The target is a GIY-YIG nuclease family protein from Rhodospirillales, possibly a single domain of it.

Target sequence: MTVIYVAKSASLQTWASDVGLTKHIYKVGVSDEAAAAAVVTLNAARHAGRTDWTLVKAQDVADLDEEDALSRLGRKETRVDPLYYPQLKGAGGIFKLKPANAENHFIIESALAGRQRKAKRLTPAEIGLYLIRNALAGDER

Starting minibinder sequence: SMSLKEVIKEGLIVVQQLPAKAARGFLDYIEYRFEELEARGEADEELRDLVENLRFNVEEVEKAAQ

Co-folded model of the target and the binder:
């Protein structure tokens, strides 16, 4: 079983805001462990120097290459390069989310379903789903 | 002095390490407290999001234990 998951670290988000990135940063990863175990692994390894990783969203997938998924997401959101930020301790899979992109995604989805989106703000679950959907988005076939 | 929001935020960090029954018990407690606040009109959208995220996390812990 393979899972794609989204995690966040509140302390890393604070750091990102403080250095002029954005507080809207998320870890996206692919694991052969269950999502809960993958997040335990992040914390045990002090991924990006942090131990406060929490699981935002996860989805079971088949036959998914992590770099392919991260590259697909990179078409829509910026992958943070750990070479430019030593504080990330070489950690991969860190993305800067533009909240407007996620909001527009759900506005369009609702419109296509004949509904008006009435949510006043983006939820963590919606952010996770948006990121996963874009990491899994194939070519238009 | 911790608010329910703060309790949930701390719980989200550790819940992945708990045995499934303990994780479920913690969620049951949080949902009970949340329902009390909802009944008094004191629950906001952030609190609802936190409870929903905790529920998702507990379900993932239970899934991993199967």

All structures here were computed, and every gain, loss or lack of change is a prediction rather than a measurement.

## Round 1

The binder mutation E45D increased predicted affinity. In helix 3, E45 had formed a salt bridge and a backbone hydrogen bond with the target's R121. D45 lost the hydrogen bond but kept the salt bridge and packed against the arginine, suggesting that a shorter acid fit this spot more snugly. It was carried forward.

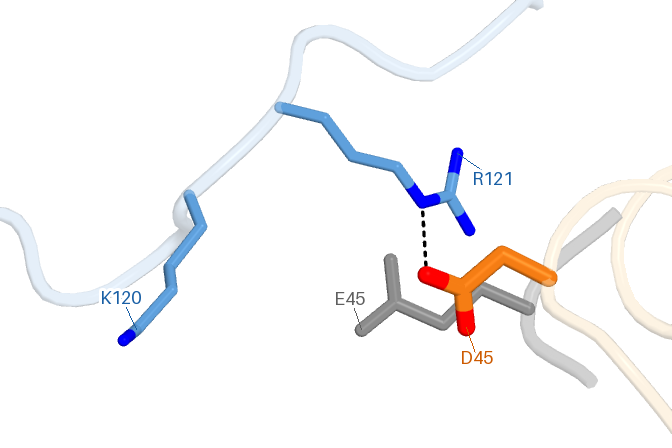
E45D beside the target's K120 and R121, with the old side chain gray, the new one orange and target residues blue. Dashes in these pictures mark polar contacts in a single prediction; a bond that most other predictions lack is treated as absent in the text.

## Round 2

F56Y was far inferior by the score. The binder's F56, in helix 3, had rested on the target's strand residues L55, V56, K57 and A58, and with tyrosine the model found no reliable placement. The added hydroxyl, which needs water or a bonding partner, may have disturbed the ring's fit.

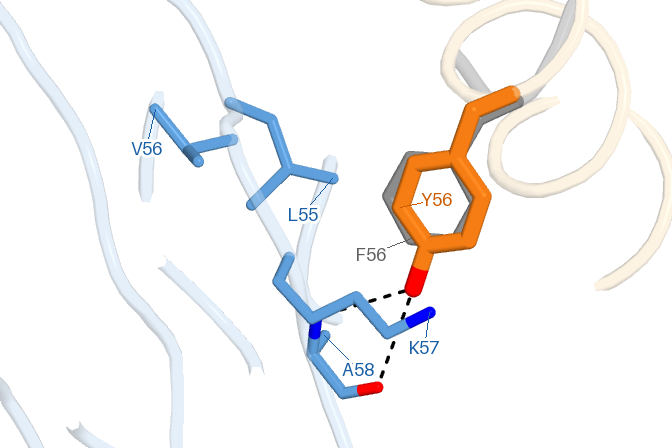
F56Y with the target's L55, V56, K57 and A58.

## Round 3

With Q17N+F56Y, the binder was much less likely to bind, by the model, and its position was uncertain. Q17, in helix 1, had only grazed the target's V40. F56Y alone had caused a similar loss, so shortening residue 17 evidently offered no rescue.

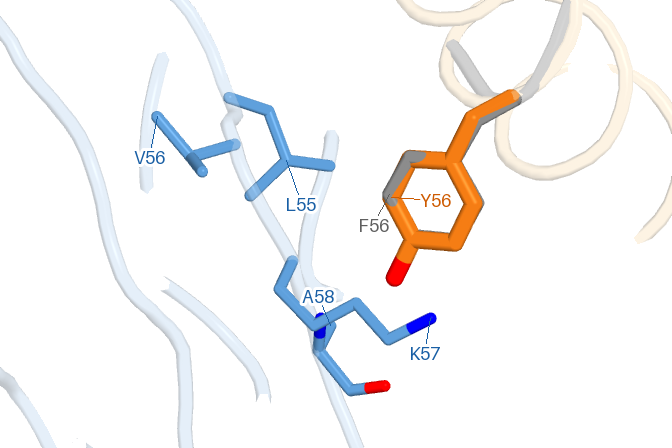
F56Y overlaid on the earlier design's pose, near the target's L55 to A58.

## Round 4

Q16I sharply decreased predicted affinity. Q16, in binder helix 1, had packed on A36 in a target helix, but the variant could not be docked with confidence. Isoleucine is branched near the backbone and has no polar tip, so glutamine's reach or hydrogen bonding may have been missed.

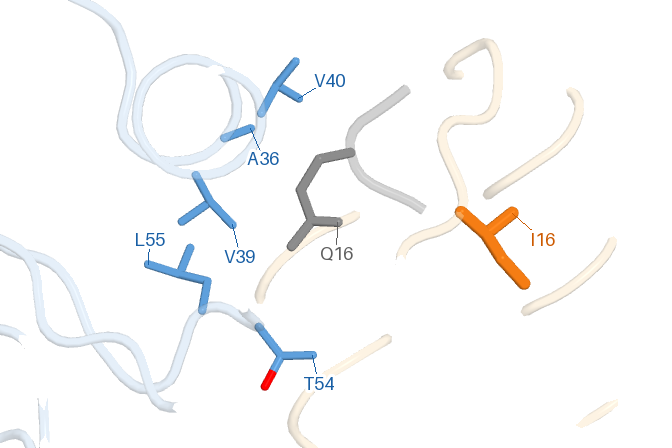
Q16I overlaid on the earlier design's pose, near the target's A36, V39, V40, T54 and L55.

## Round 5

N57H+A64I proved far inferior by the score. In binder helix 3, N57 had hydrogen-bonded to the backbone of the target's L55, while A64 had brushed the target's A34. No dependable pose remained. Either larger side chain could have crowded the interface, and their effects could not be separated.

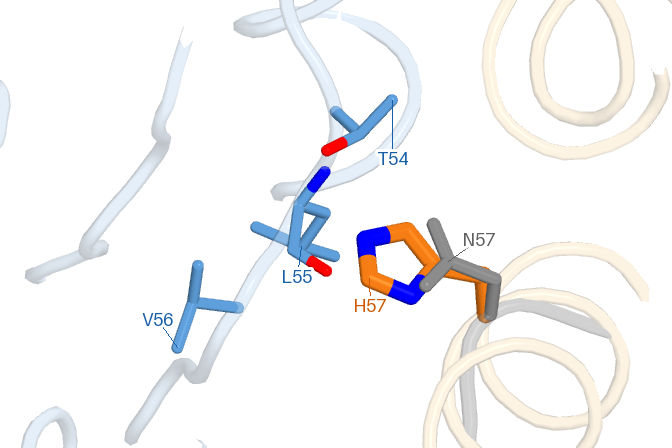
N57H overlaid on the earlier design's pose, near the target's T54, L55 and V56.

## Round 6

R48Y+N57I made the binder much more likely to bind, by the model. Position 48, in helix 3, had no lasting target contact before or after. I57 replaced the hydrogen bond to the target's L55 backbone with packing on that residue, a natural pairing of nonpolar side chains.

The binder's Q16 also left the target's A36, packed on V39 and T54, and gained a hydrogen bond to the W53 backbone. The binder may therefore have settled into a better fit, although neither mutation could be credited alone. Both joined D45 in the best design so far.

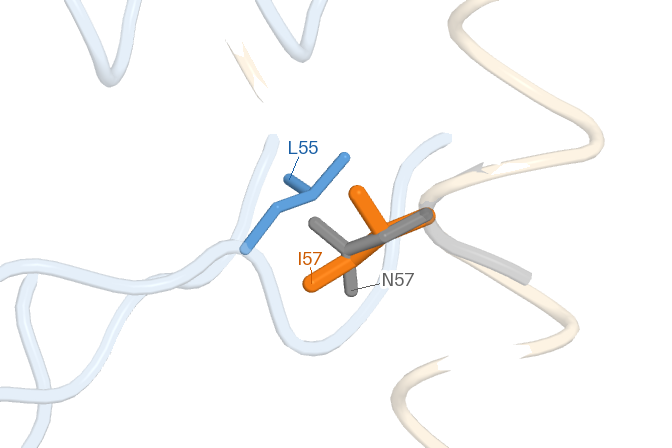
N57I beside the target's L55.

## Round 7

Predicted affinity decreased steeply with Q16W+D49Y, and the binding pose became uncertain. By now the binder's Q16 packed on the target's V39 and T54 and hydrogen-bonded to the backbones of W53 and L55. D49, in binder helix 3, had formed a salt bridge with the target's R121 and packed on P124. Large aromatics could reproduce neither the amide's bonding pattern nor the charge, so either mutation might have been responsible.

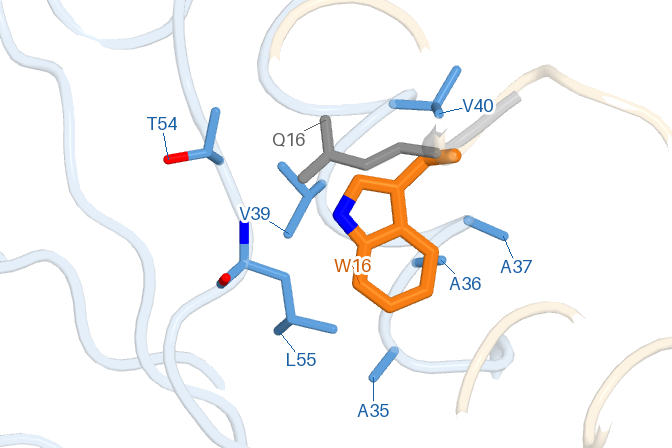
Q16W overlaid on the earlier design's pose, near target residues including A36, V39, V40, T54 and L55.

## Round 8

Q17G was superior by the score. The binder's Q17 had come to pack on the target's V40, whereas glycine hardly reached it. Since glycine also tends to weaken helices, the contacts did not explain the gain, though removing bulk beside Q16 may have eased the fit. G17 was kept.

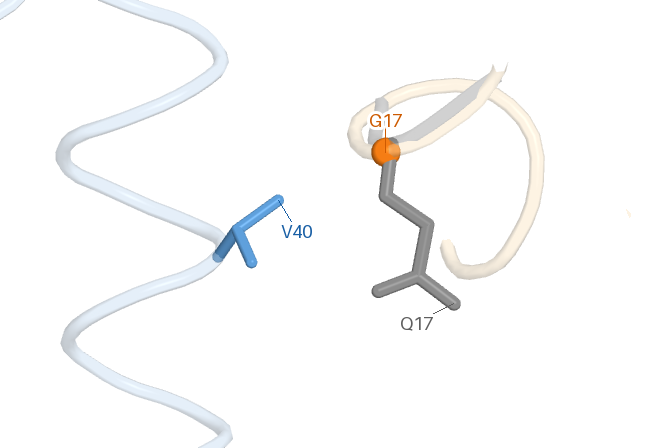
Q17G beside the target's V40.

## Round 9

Q16N+E35K left the binder far less likely to bind, by the model, with no convincing placement. E35, in binder helix 2, had made no persistent target contact. Asparagine kept the amide at 16 but was one carbon shorter, perhaps too short to reach the target's W53 and L55 backbones. A contribution from the charge reversal at 35 could not be excluded.

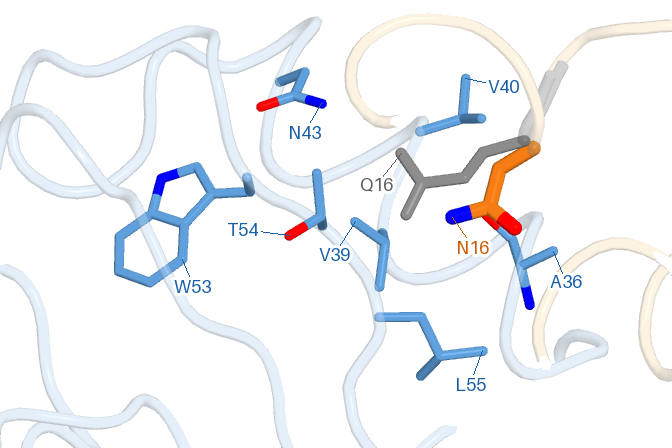
Q16N overlaid on the earlier design's pose, near target residues including V39, W53, T54 and L55.

## Round 10

D49V produced a large decrease in predicted affinity, and the model could not settle on a pose. The binder's aspartate had both packed on the target's P124 and paired with R121. Valine is similar in size but uncharged, which pointed to the salt bridge as the important loss.

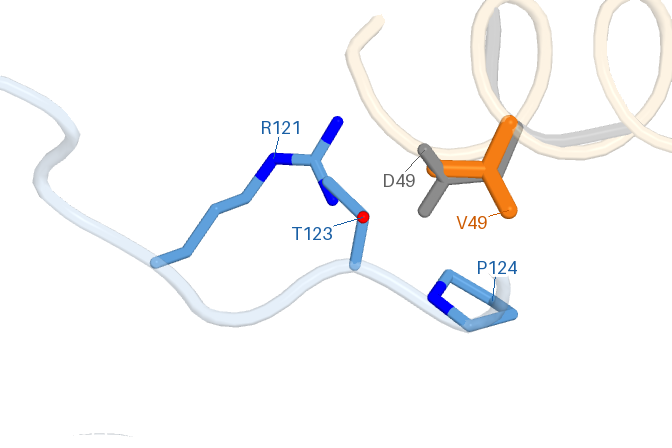
D49V overlaid on the earlier design's pose, near the target's R121, T123 and P124.

## Round 11

By the score, Q16D was far inferior, and its placement was unreliable. The binder's glutamine could both donate and accept hydrogen bonds at the target's W53 and L55 backbones. Aspartate is shorter, normally only accepts, and would bring a charge near the target's nonpolar V39, all plausible costs.

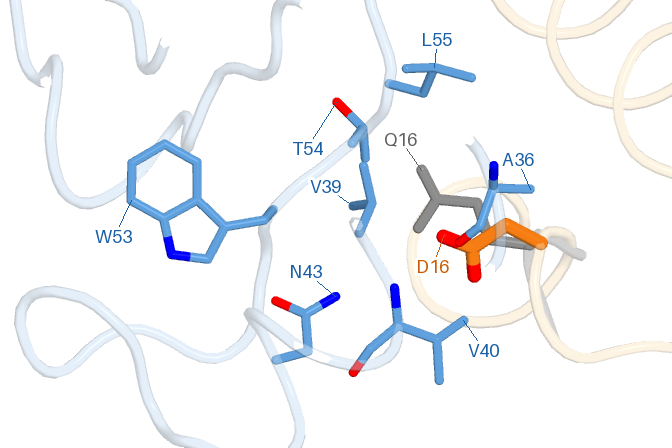
Q16D overlaid on the earlier design's pose, near target residues including V39, W53, T54 and L55.

## Round 12

The model rated F56M+I57N much less likely to bind and gave it no trustworthy pose. The pair removed the binder's flat ring from the target's L55 to A58 stretch and took the isoleucine off L55. Flexible methionine and polar asparagine probably covered this surface less well, though their separate shares were unknown.

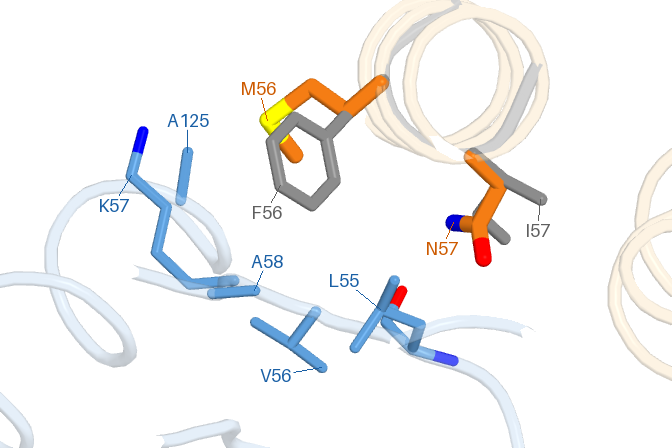
F56M+I57N overlaid on the earlier design's pose, near the target's L55 to A58 and A125.

## Round 13

Q16G+E52Q greatly decreased predicted affinity, leaving the pose in doubt. E52, in binder helix 3, had only skimmed the target's A125. Glycine removed the whole side chain that had packed on the target's V39 and T54 and bonded to its strand, making it the likelier cause, though it was not tested alone.

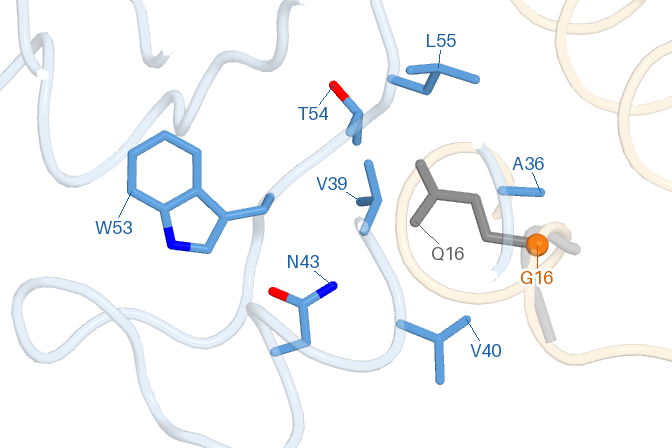
Q16G with target residues including V39, W53, T54 and L55.

## Round 14

D49E was inferior by the score. The binder's E49 kept the salt bridge to the target's R121 and the packing on P124, and also reached T123. However, the binder's D45 lost both its packing and its salt bridge with R121. The longer acid seemed to gain contact at its neighbor's expense, so keeping the charge was not enough.

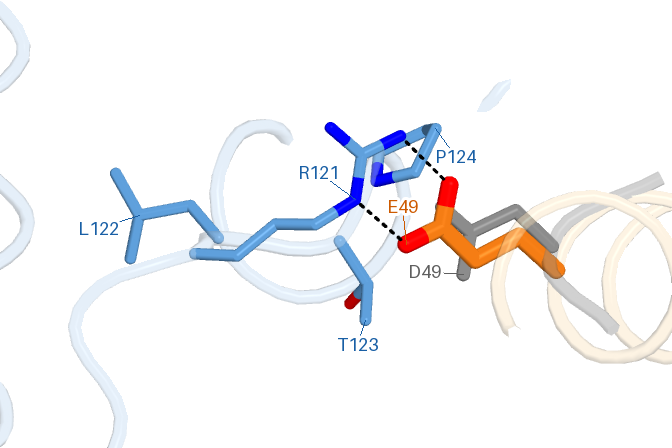
D49E with the target's R121, L122, T123 and P124.

## Round 15

F56Y+A64L was less likely to bind, by the model. In this background the binder's Y56 held a pose, packing on the target's L55, V56 and K57 and hydrogen-bonding to the backbone of A58, where phenylalanine had packed. The binder's L64 packed on the target's A34, which alanine had scarcely met, but the salt bridge from the binder's K63 to the target's D60 disappeared. The new contacts apparently did not repay the lost ones, and neither mutation could be singled out.

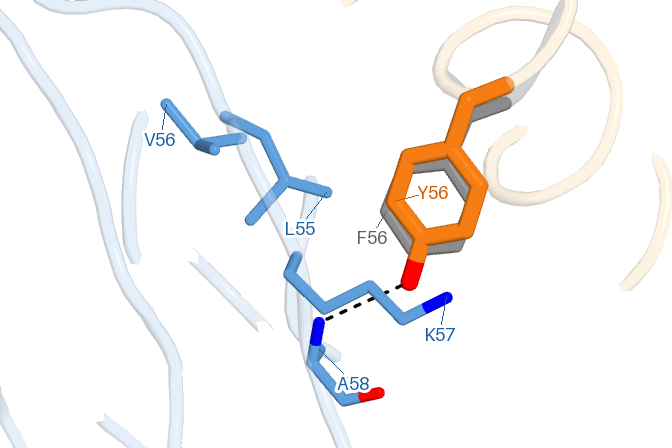
F56Y with the target's L55, V56, K57 and A58.

## Round 16

With Q16N+F56V, predicted affinity decreased markedly and no credible pose emerged. Both binder side chains were shortened. Asparagine probably fell short of the target's W53 and L55 backbones, and valine could hardly span L55 to A58 as the ring had. Either loss might have sufficed.

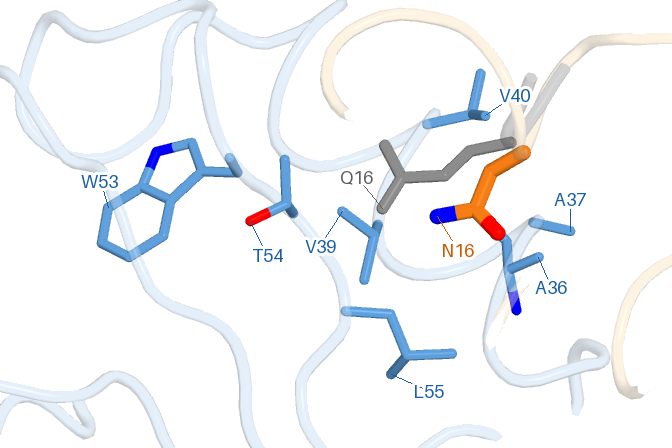
Q16N overlaid on the earlier design's pose, near target residues including V39, W53, T54 and L55.

## Round 17

D49T was far inferior by the score and could not be placed reliably. Threonine is polar but, like valine, is uncharged and branched near the backbone. The result suggested that a hydroxyl could not replace the binder's salt bridge to the target's R121.

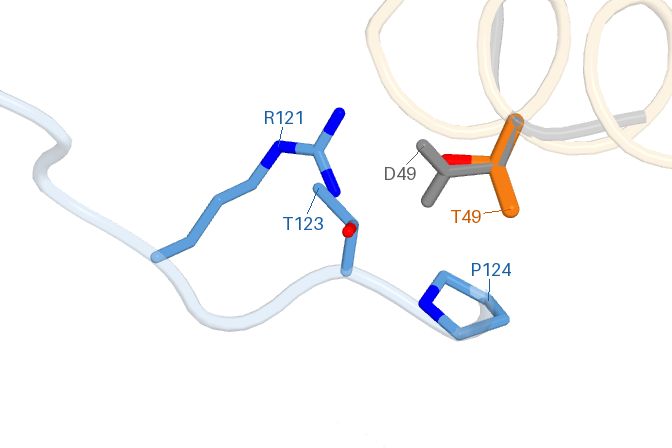
D49T overlaid on the earlier design's pose, near the target's R121, T123 and P124.

## The overall best design

The best design came from round 8 and carried Q17G+E45D+R48Y+N57I. It was far superior to the start by the score, and its interface was predicted with confidence.

Final sequence: SMSLKEVIKEGLIVVQGLPAKAARGFLDYIEYRFEELEARGEADDELYDLVENLRFIVEEVEKAAQ

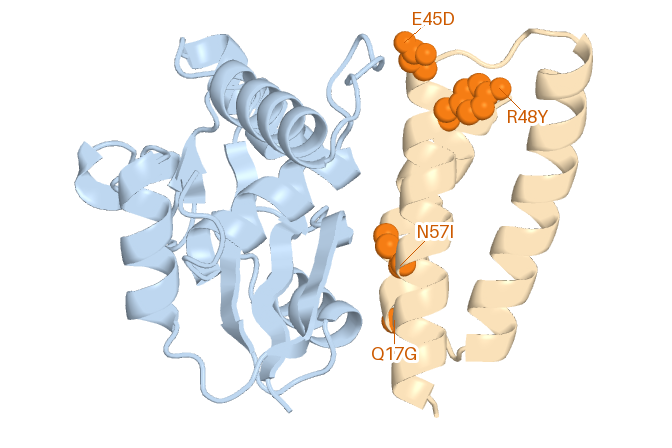
The final complex, with the target pale blue, the binder pale orange and side chains that differ from the start as orange spheres.

## What the target wants from a binder

The predictions favored covering the target's T54 to A58 strand with both packing and backbone hydrogen bonds. From binder helix 1, glutamine at 16 supplied both, and every variant that replaced it fared much worse. From helix 3, the favored arrangement was phenylalanine at 56 across the strand and isoleucine at 57 on the target's L55, although I57 arrived together with Y48. At the target's R121, the predictions preferred two short acids, the binder's D45 and D49.

Other binder contacts were never mutated directly: L12 on the target's T54, I13 on D52, N53 and E60 on L55, and K63 paired with D60. Binder position 17 did better as glycine than as glutamine.

The predictions argued against replacing the binder's Q16 or F56, even with close relatives, and against neutralizing or lengthening D49. Added contacts were no guarantee of improvement, particularly when an existing salt bridge was lost along the way.